The binder covers a patch of strands and loops on an IPExxxVDY family protein from Pinibacter, where aromatic and other nonpolar side chains lie among acidic ones.

Target sequence: MEVVFKEISETEFLTQQITVLFTNKNGNRKFGIVSLSNRSYKFSWQSDLIEPVITKIADSICAVGVDQHFVIIDFEQNKLLLDLSLFYNFYDTKIWEEQIFVCTELEVLVVDKVAFRIVRSIDLPDFFERLVFEDKKIRIVCMGQLVVEQTL

Starting binder, 66 residues: NQEVTEEDIRRYRRKLRKLIRFIERLARTRGDDPRVRAYLARARRRLPGIRERFPELLEQYERQRQ

Structure prediction before any mutation:
């Protein structure tokens, strides 16, 4: 089954009787529904620049990131496996082997894919641009041609 | 449960200072790039709330020590 994301109006958001994943206390400008099989969750966010990043982790498990929110949901068990309030703005989610990389402006959080908990935080010297996997290491390319390397 | 540790306080302070310095540097050096301007506008709207959160954490930590 594929994960379905649909942007909806504020009126639809307010009238839909489904579980709220998160909202943004600094203002809600956009609204959406994420669904897998016959389960749906709604959420709202503020960003005009970054669309929510929805990443399939496993058959029934999905991650949603936007603004200062990153959540992992098990649609089969109807359960939040992880619910993070991020210090810096979310940019991207990458998965490699047993780890999930929550890429933010000035840090990358490494989440264990089995326990669904943060096991490492990688401090960045400048604005995150991209993450590259190379054999047994990662390279995090930051603004200003700065690179952070970490052994996996 | 929501216990605040001394390490939580130190970590929050470090991240807050880093964010403020980064915003200031971007404004000075890249302020005419449209993507940077959009980021700065959003960051400046969030910053008061982030700053107010710090004394709240300190108060919670102090209460827990009682």
């Amino acid at each position: 089954m594929e994960v379905v994301f649909k942007e909806i109006s504020e009126t639809e958001f307010l009238t839909q009787q489904i579980t709220v994943l998160f909202t943004n206390k600094n203002g809600n400008r956009k609204f959406g529904i994420v669904s897998l099989s016959n389960r749906s969750y709604k959420f709202s966010w503020q960003s005009d620049l970054i669309e929510p990043v929805i990443t399939k982790i496993a058959d029934s498990i999905c991650a949603v990131g936007v603004d200062q929110h990153f959540v992992i949901i098990d649609f089969e068990q109807n359960k939040l496996l992880l619910d993070l309030s991020l210090f810096y703005n979310f940019y991207d989610t990458k998965i490699w082997e047993e780890q999930i990389f929550v890429c933010t402006e000035l840090e990358v959080l490494v989440v264990d894919k089995v326990a669904f908990r943060i096991v490492r935080s990688i401090d960045l010297p400048d604005f995150f641009e991209r993450l590259v996997f190379e054999d047994k290491k990662i390279r995090i390319v930051c603004m200003g041609q700065l690179v952070v390397e970490q052994t996996l | 449960n929501q216990e605040v540790t001394e390490e939580d306080i130190r970590r929050y302070r470090r991240k807050l200072r880093k964010l403020i310095r980064f915003i200031e540097r971007l404004a000075r050096t890249r302020g005419d790039d449209p993507r940077v301007r959009a980021y700065l506008a959003r960051a400046r709207r969030r910053l008061p709330g982030i700053r107010e959160r710090f004394p709240e954490l300190l108060e919670q930590y102090e209460r827990q020590r009682q």

Two binder helices meet this surface. Target residues F87, Y88, L106 and F127 offer nonpolar contact, while E105, E107, D123 and D126 carry negative charge. Every structure here is a model, and every verdict on binding is a prediction computed from the modelled interface, not a measurement.

## Round 1: Y12I

Problem: Is the predicted effect of Y12I on affinity enhancing, neutral or detrimental?

Solution: Detrimental, compared with the starting design. Y12, in the binder's first helix, rests against target F87, which isoleucine only grazes. Binder I50 also loses contact with F87, and binder K18 loses its hydrogen bond to the backbone of target L106. Poorer coverage of the F87 ring may contribute to the loss.

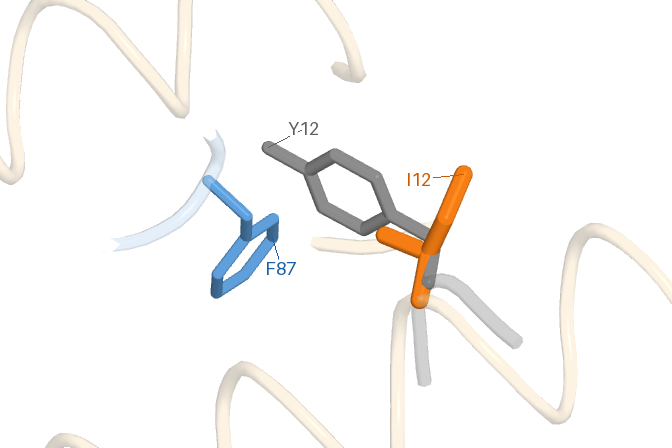
Y12I beside target F87, with the old side chain in gray, the new one in orange and target residues in blue. The close-ups each come from a single predicted structure, whose polar contacts are dashed; the description keeps to bonds found in a majority of the models.

## Round 2: K18L

Problem: Is K18L an upgrade on the starting design?

Solution: No, it is predicted to be a large downgrade. In the first helix, K18 forms a salt bridge with target D123, lies against L106 and hydrogen bonds to the backbone of L106 and L124. Leucine can make none of these polar bonds, which may be why the variant cannot be placed reliably on the target.

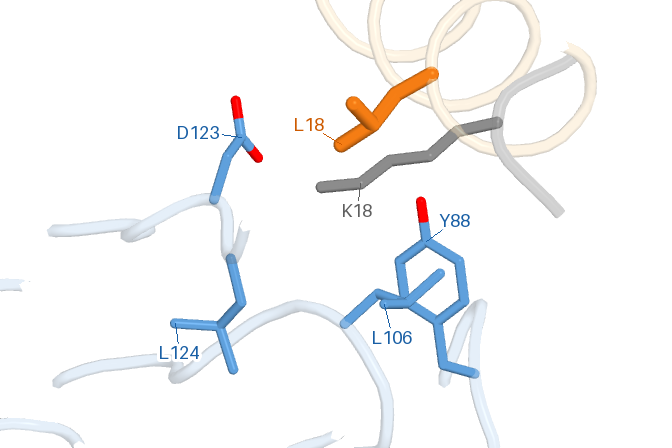
K18L with target Y88, L106, D123 and L124.

## Round 3: R25D

Problem: Is the R25D variant predicted to bind less well than the starting design?

Solution: Yes, far weaker binding is predicted. R25, in the first helix, pairs with target D126. The variant has no dependable bound position, but an aspartate here would presumably turn that attraction into repulsion.

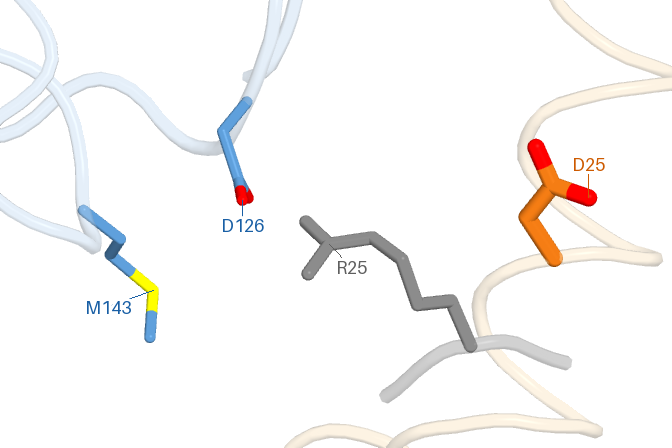
R25D with target D126 and M143.

## Round 4: R14Y

Problem: Does R14Y bring about stronger predicted binding than that of the starting design?

Solution: Yes, much stronger binding is predicted. R14 in the first helix has no stable contact with the target, whereas tyrosine lies against target D123 and hydrogen bonds to it. The rigid ring probably presents its hydroxyl to the carboxylate more steadily than the flexible arginine presents its charge. R14Y is carried forward in the best design so far.

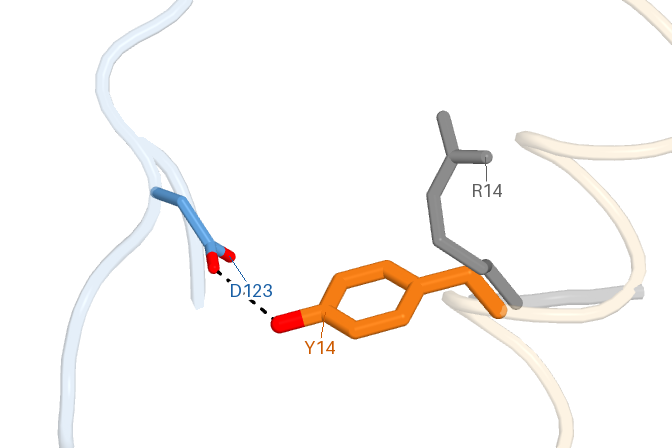
R14Y beside target D123.

## Round 5: K18F/F22W/R25N

Problem: Is the K18F/F22W/R25N variant expected to keep, gain or lose binding?

Solution: It is likely to lose a great deal against the best design so far, and its placement is uncertain. These first-helix mutations remove the charges that pair with target D123 and D126. They also enlarge binder F22, which sits against target L106, P125, D126 and F127. The lost salt bridges are plausible causes, but the tryptophan cannot be judged separately.

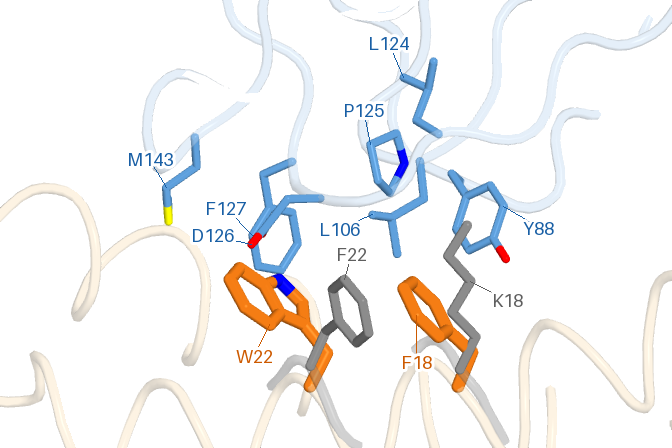
K18F and F22W, overlaid on the earlier design's pose, near target L106, L124, P125, D126 and F127.

## Round 6: K18R/L19E/R25L

Problem: How would you classify the effect of K18R/L19E/R25L on computed affinity: enhancing, neutral or detrimental?

Solution: It is predicted to be strongly detrimental, and no reliable complex emerges. Within the first helix, K18R keeps its charge, but R25L removes the partner of target D126. L19E puts an acid where leucine touches the rings of target F87 and Y88. Either of the last two could be costly, though this round isolates neither.

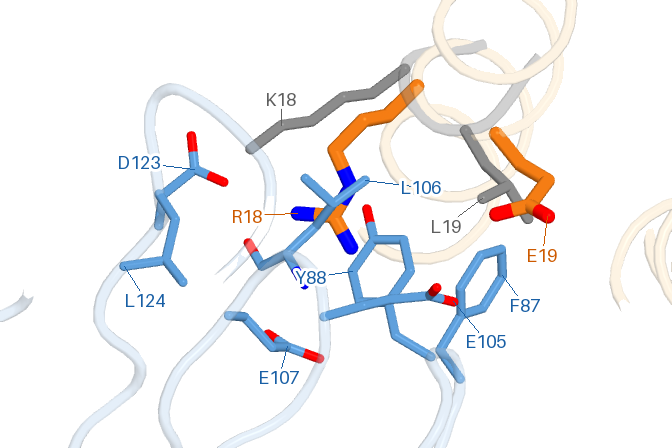
K18R and L19E, overlaid on the earlier design's pose, near target F87, Y88, L106 and D123.

## Round 7: Y12R/F22L/R46Q

Problem: Is Y12R/F22L/R46Q an upgrade on the best design so far?

Solution: No, the prediction is a large downgrade. Binder R12 still touches target F87, but L22 keeps only L106 and F127 of the phenylalanine's target partners. In the second helix, R46Q trades contact with target Q68 and a hydrogen bond to the F87 backbone for contacts with S47, D67 and N89. The binder shifts, and its Y14 no longer lies against target D123. The new contacts apparently do not repay these losses.

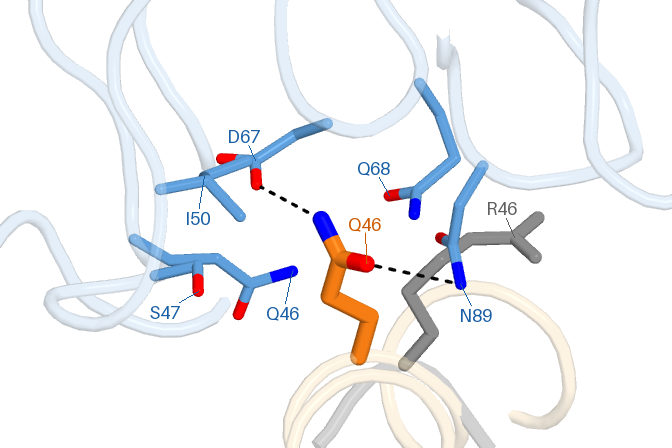
R46Q, with the old binder overlaid on the new pose, near target S47, D67, Q68 and N89.

## Round 8: K18R/F22L/I50E

Problem: Is K18R/F22L/I50E expected to bind less well than the best design so far?

Solution: Yes, weaker binding is expected. Binder R18 preserves the lysine's contacts and adds a hydrogen bond to target Y88. However, F22L again gives up target P125 and D126, and I50E in the second helix leaves a charged side chain that hardly reaches target F87. Reduced nonpolar packing seems a likelier cause than the arginine, although the three mutations come together.

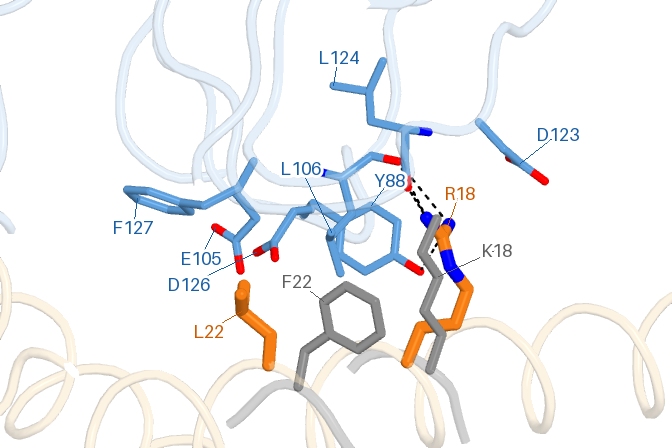
K18R and F22L with target Y88, L106, D123, D126 and F127.

## Round 9: K15A/L19F/L26Q

Problem: Does K15A/L19F/L26Q bring about stronger modelled binding than the best design so far shows?

Solution: No, predicted binding weakens sharply, and the bound arrangement is unclear. In the first helix, K15 lies along target F87 and Y88, has a backbone hydrogen bond with Y88 and forms a salt bridge with E107. Binder L19 touches the same two rings, and L26 touches target F127 and M143. Alanine removes reach and charge, while glutamine makes a nonpolar contact polar, so either could contribute.

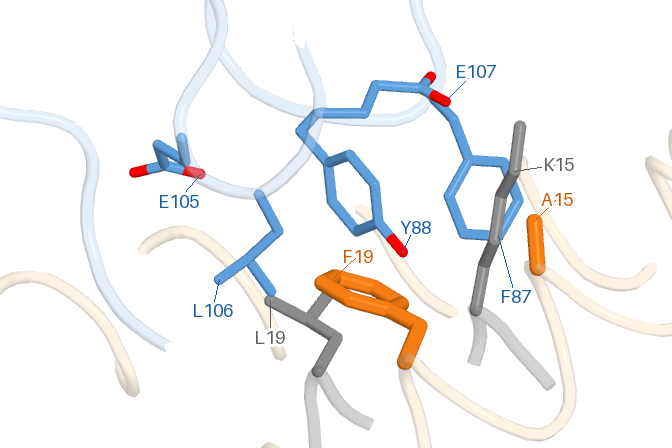
K15A and L19F with target F87, Y88, E105, L106 and E107.

## Round 10: R25L

Problem: Is R25L on its own expected to keep, gain or lose binding?

Solution: A large loss is predicted. Leucine gives up the salt bridge to target D126 and finds no lasting contact in return, while binder F22 slips off target P125. Since both an acidic and a neutral replacement fare badly, the arginine's attraction to D126 appears valuable in itself.

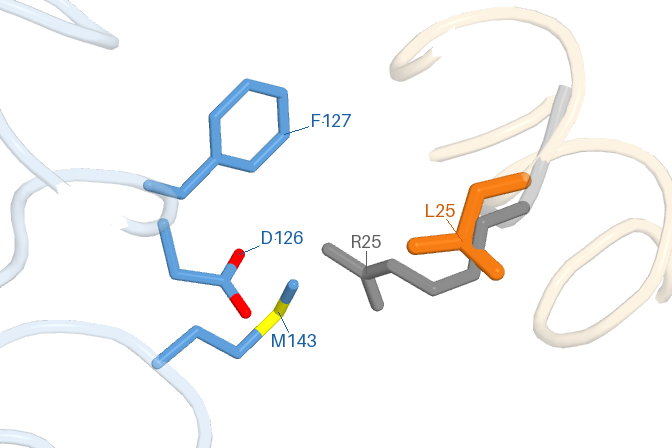
R25L with target D126, F127 and M143.

## Round 11: K15V

Problem: Is K15V enhancing, neutral or detrimental to modelled affinity?

Solution: Strongly detrimental, with no trustworthy placement of the binder. Valine is uncharged, so it cannot pair with target E107, and it is probably too short to lie across target F87 and Y88 as lysine does.

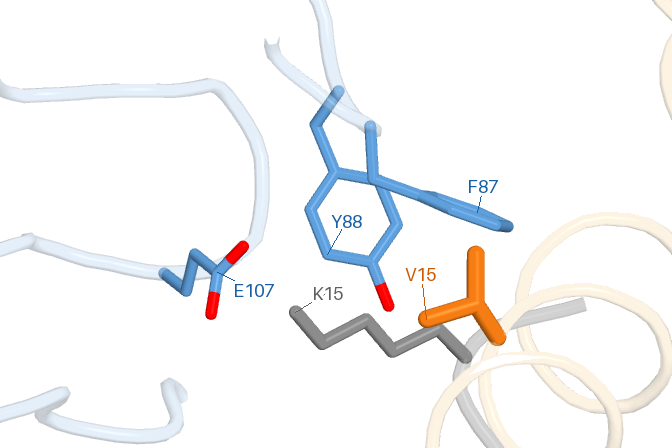
K15V, overlaid on the earlier design's pose, with target F87, Y88 and E107.

## Round 12: Y14R/R25H/R42A

Problem: Does Y14R/R25H/R42A count as an upgrade?

Solution: No, it is computed to be a large downgrade. Y14R undoes the contact with target D123 gained in round 4. Binder H25, shorter than arginine and mostly neutral, only brushes target D126 and M143. In the second helix, R42A loses contact with target S47. Earlier rounds make the first two mutations likely culprits and leave the alanine's share unknown.

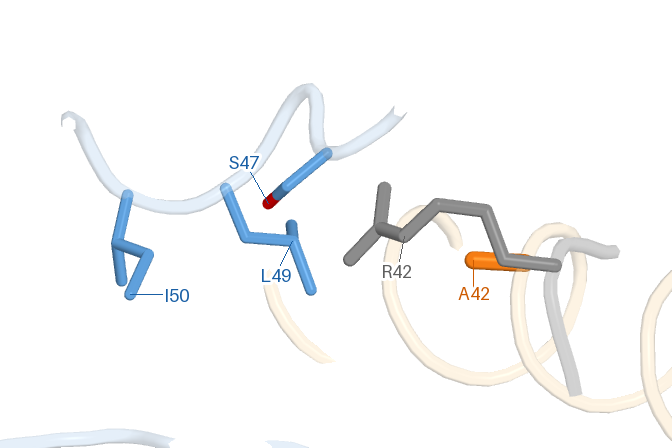
R42A with target S47, L49 and I50.

## Round 13: F22K/R42E/G49V

Problem: Is F22K/R42E/G49V predicted to bind less well than the best design so far?

Solution: No, better binding is predicted. Binder K22 still lies against target L106, D126 and F127, and it adds a salt bridge to D126 and a hydrogen bond to the P125 backbone. Lysine's hydrocarbon stem and charged tip seem to suit this mixed surface.

In the second helix, R42E exchanges contact with target S47 for packing against L49 and a hydrogen bond to N89. G49V reaches target N26, where glycine has no steady contact. Binder R46 also gains a hydrogen bond to target N89 and loses the one to the F87 backbone. No single mutation can take the credit, and all three join R14Y in the best design so far.

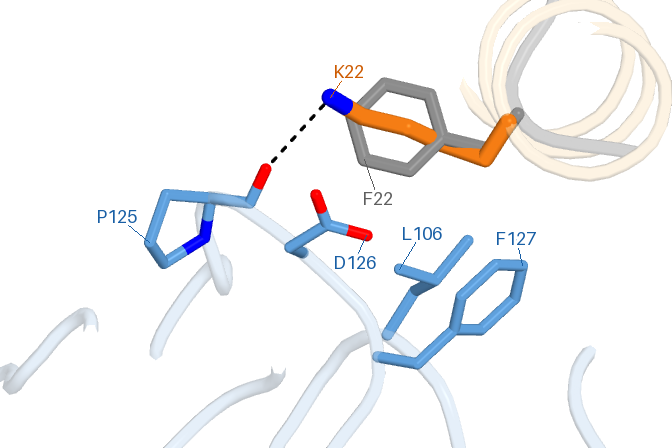
F22K with target L106, P125, D126 and F127.

## Round 14: K15P/E42T/R46E

Problem: Does K15P/E42T/R46E strengthen predicted binding relative to the best design so far?

Solution: No, modelled binding is far weaker, and the binder's position is unresolved. Proline removes the charge facing target E107 and tends to disrupt a helix. E42T alters a contact with target L49 and N89. Binder R46 at this stage touches target Q68 and N89 and forms a salt bridge with E105, which a glutamate would probably repel. Any of these could contribute.

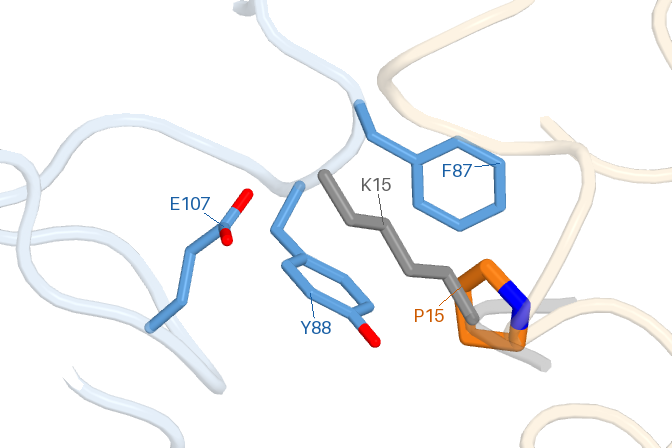
K15P, overlaid on the earlier design's pose, with target F87, Y88 and E107.

## Round 15: K15F

Problem: Is the K15F variant predicted to keep, gain or lose binding?

Solution: It is expected to lose heavily, and no convincing complex is found. Phenylalanine might seem a match for target F87 and Y88, but it cannot replace the salt bridge to E107. Together with K15V, this suggests that nonpolar character, small or large, is not enough here.

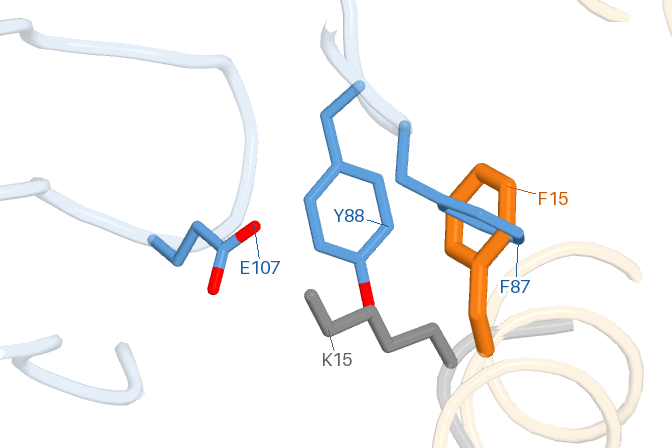
K15F, overlaid on the earlier design's pose, with target F87, Y88 and E107.

## Round 16: L58A

Problem: Which describes the effect of L58A on modelled affinity: enhancing, neutral or detrimental?

Solution: Detrimental, by prediction. Neither leucine nor alanine at this second-helix position has a steady contact with the target, so the contacts do not explain the result. The leucine may help support the binder's own fold.

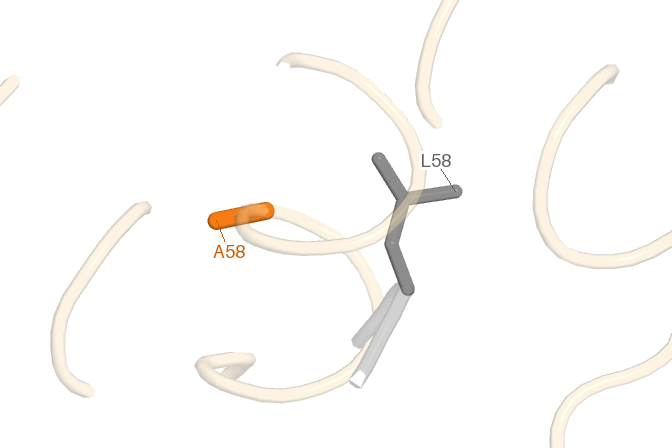
L58A, with the old binder overlaid on the new pose and no target residue near enough to draw.

## Round 17: V49I

Problem: Is V49I an upgrade?

Solution: No, it is predicted to be more of a sidegrade. Both side chains reach from the second helix to target N26, and isoleucine's extra carbon finds no new partner. The best design so far keeps V49.

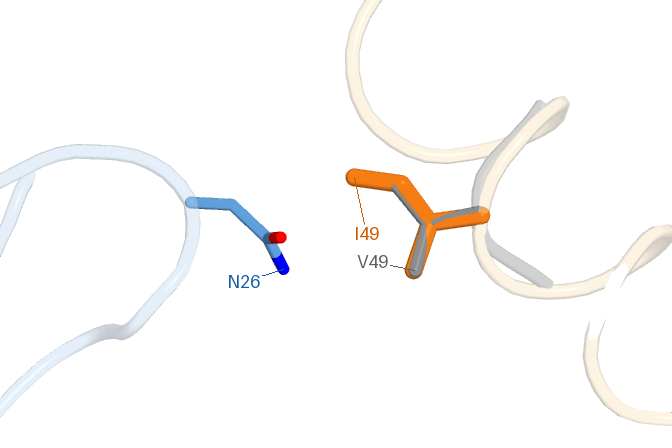
V49I beside target N26.

## Round 18: R46Y

Problem: Is R46Y expected to bind less well than the best design so far?

Solution: Yes, much weaker binding is expected. Tyrosine still touches target N89, but it loses Q68 and replaces the salt bridge to E105 with a hydrogen bond. Binder positions 42 and 46 both lose their hydrogen bonds to target N89. Arginine appears to hold together a polar network that the neutral ring cannot sustain.

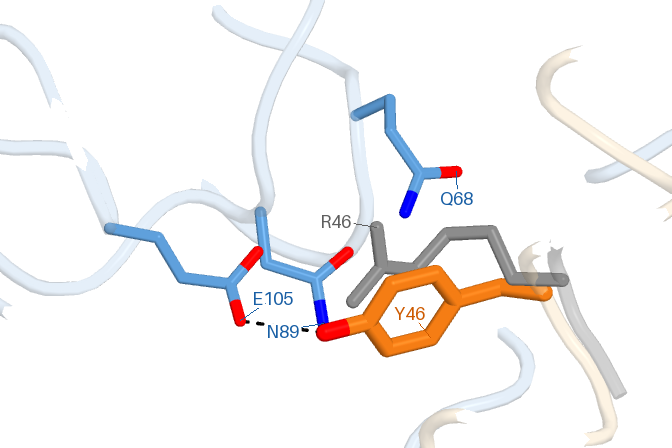
R46Y with target Q68, N89 and E105.

## Round 19: L19F

Problem: Does L19F bring about stronger computed binding?

Solution: No, predicted binding roughly matches that of the best design so far. Leucine and phenylalanine both rest against target Y88 from the first helix, and L19 is retained. This tolerance hints that the loss in round 9 stems from the other mutations, though the surrounding sequence differs.

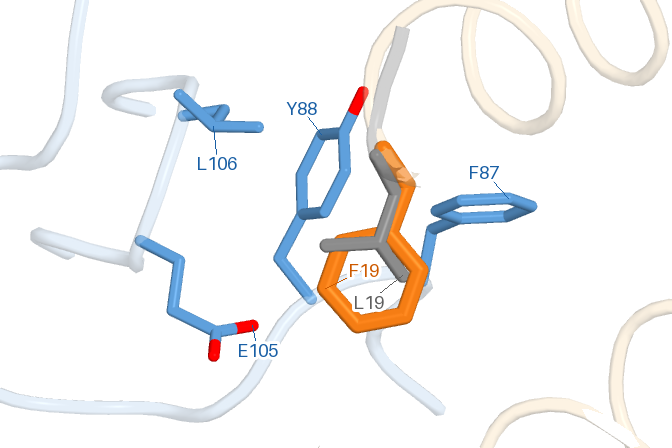
L19F with target F87, Y88, E105 and L106.

## The resulting design

The best design overall carries R14Y/F22K/R42E/G49V. It is predicted to bind far better than the starting design, and its interface is modelled with confidence.

Final sequence: NQEVTEEDIRRYRYKLRKLIRKIERLARTRGDDPRVRAYLAEARRRLPVIRERFPELLEQYERQRQ

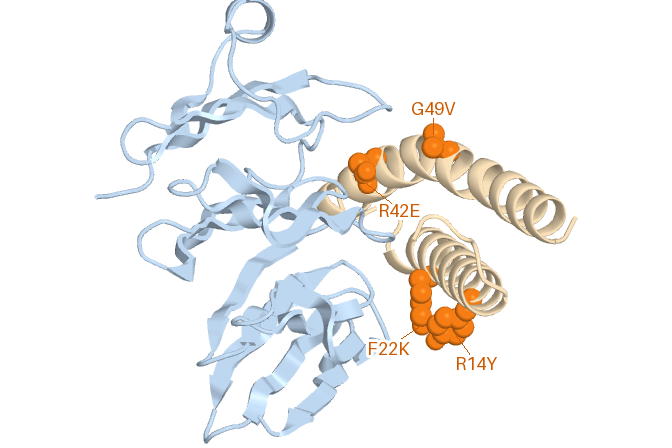
The whole final complex, with the target in pale blue, the binder in pale orange and side chains that differ from the start as orange spheres.

## What this target wants

The predictions favor long, positively charged binder side chains that lie along the surface and end at a target acid: K15 at E107, K18 at D123, K22 at D126 and R46 at E105. They also favor keeping binder R25, although its replacements all precede K22 and it has no steady contact in the final model. Charge alone is not sufficient, since tyrosine at binder position 14, bonded to target D123, far outperforms arginine.

Around these residues, the predictions favor aromatic or nonpolar cover, with binder Y12 and I50 on target F87 and leucine or phenylalanine at position 19 on target Y88. Valine and isoleucine serve about equally at binder position 49. K22, E42 and V49 are supported as an improvement only as a group. Binder L26 and Y39 both touch target F127, but neither is tested alone.

The changes to avoid, on these predictions, are removing or reversing the charge at binder positions 15, 18, 25 and 46, thinning the cover over target F87, and trimming binder L58 merely because it lies outside the interface.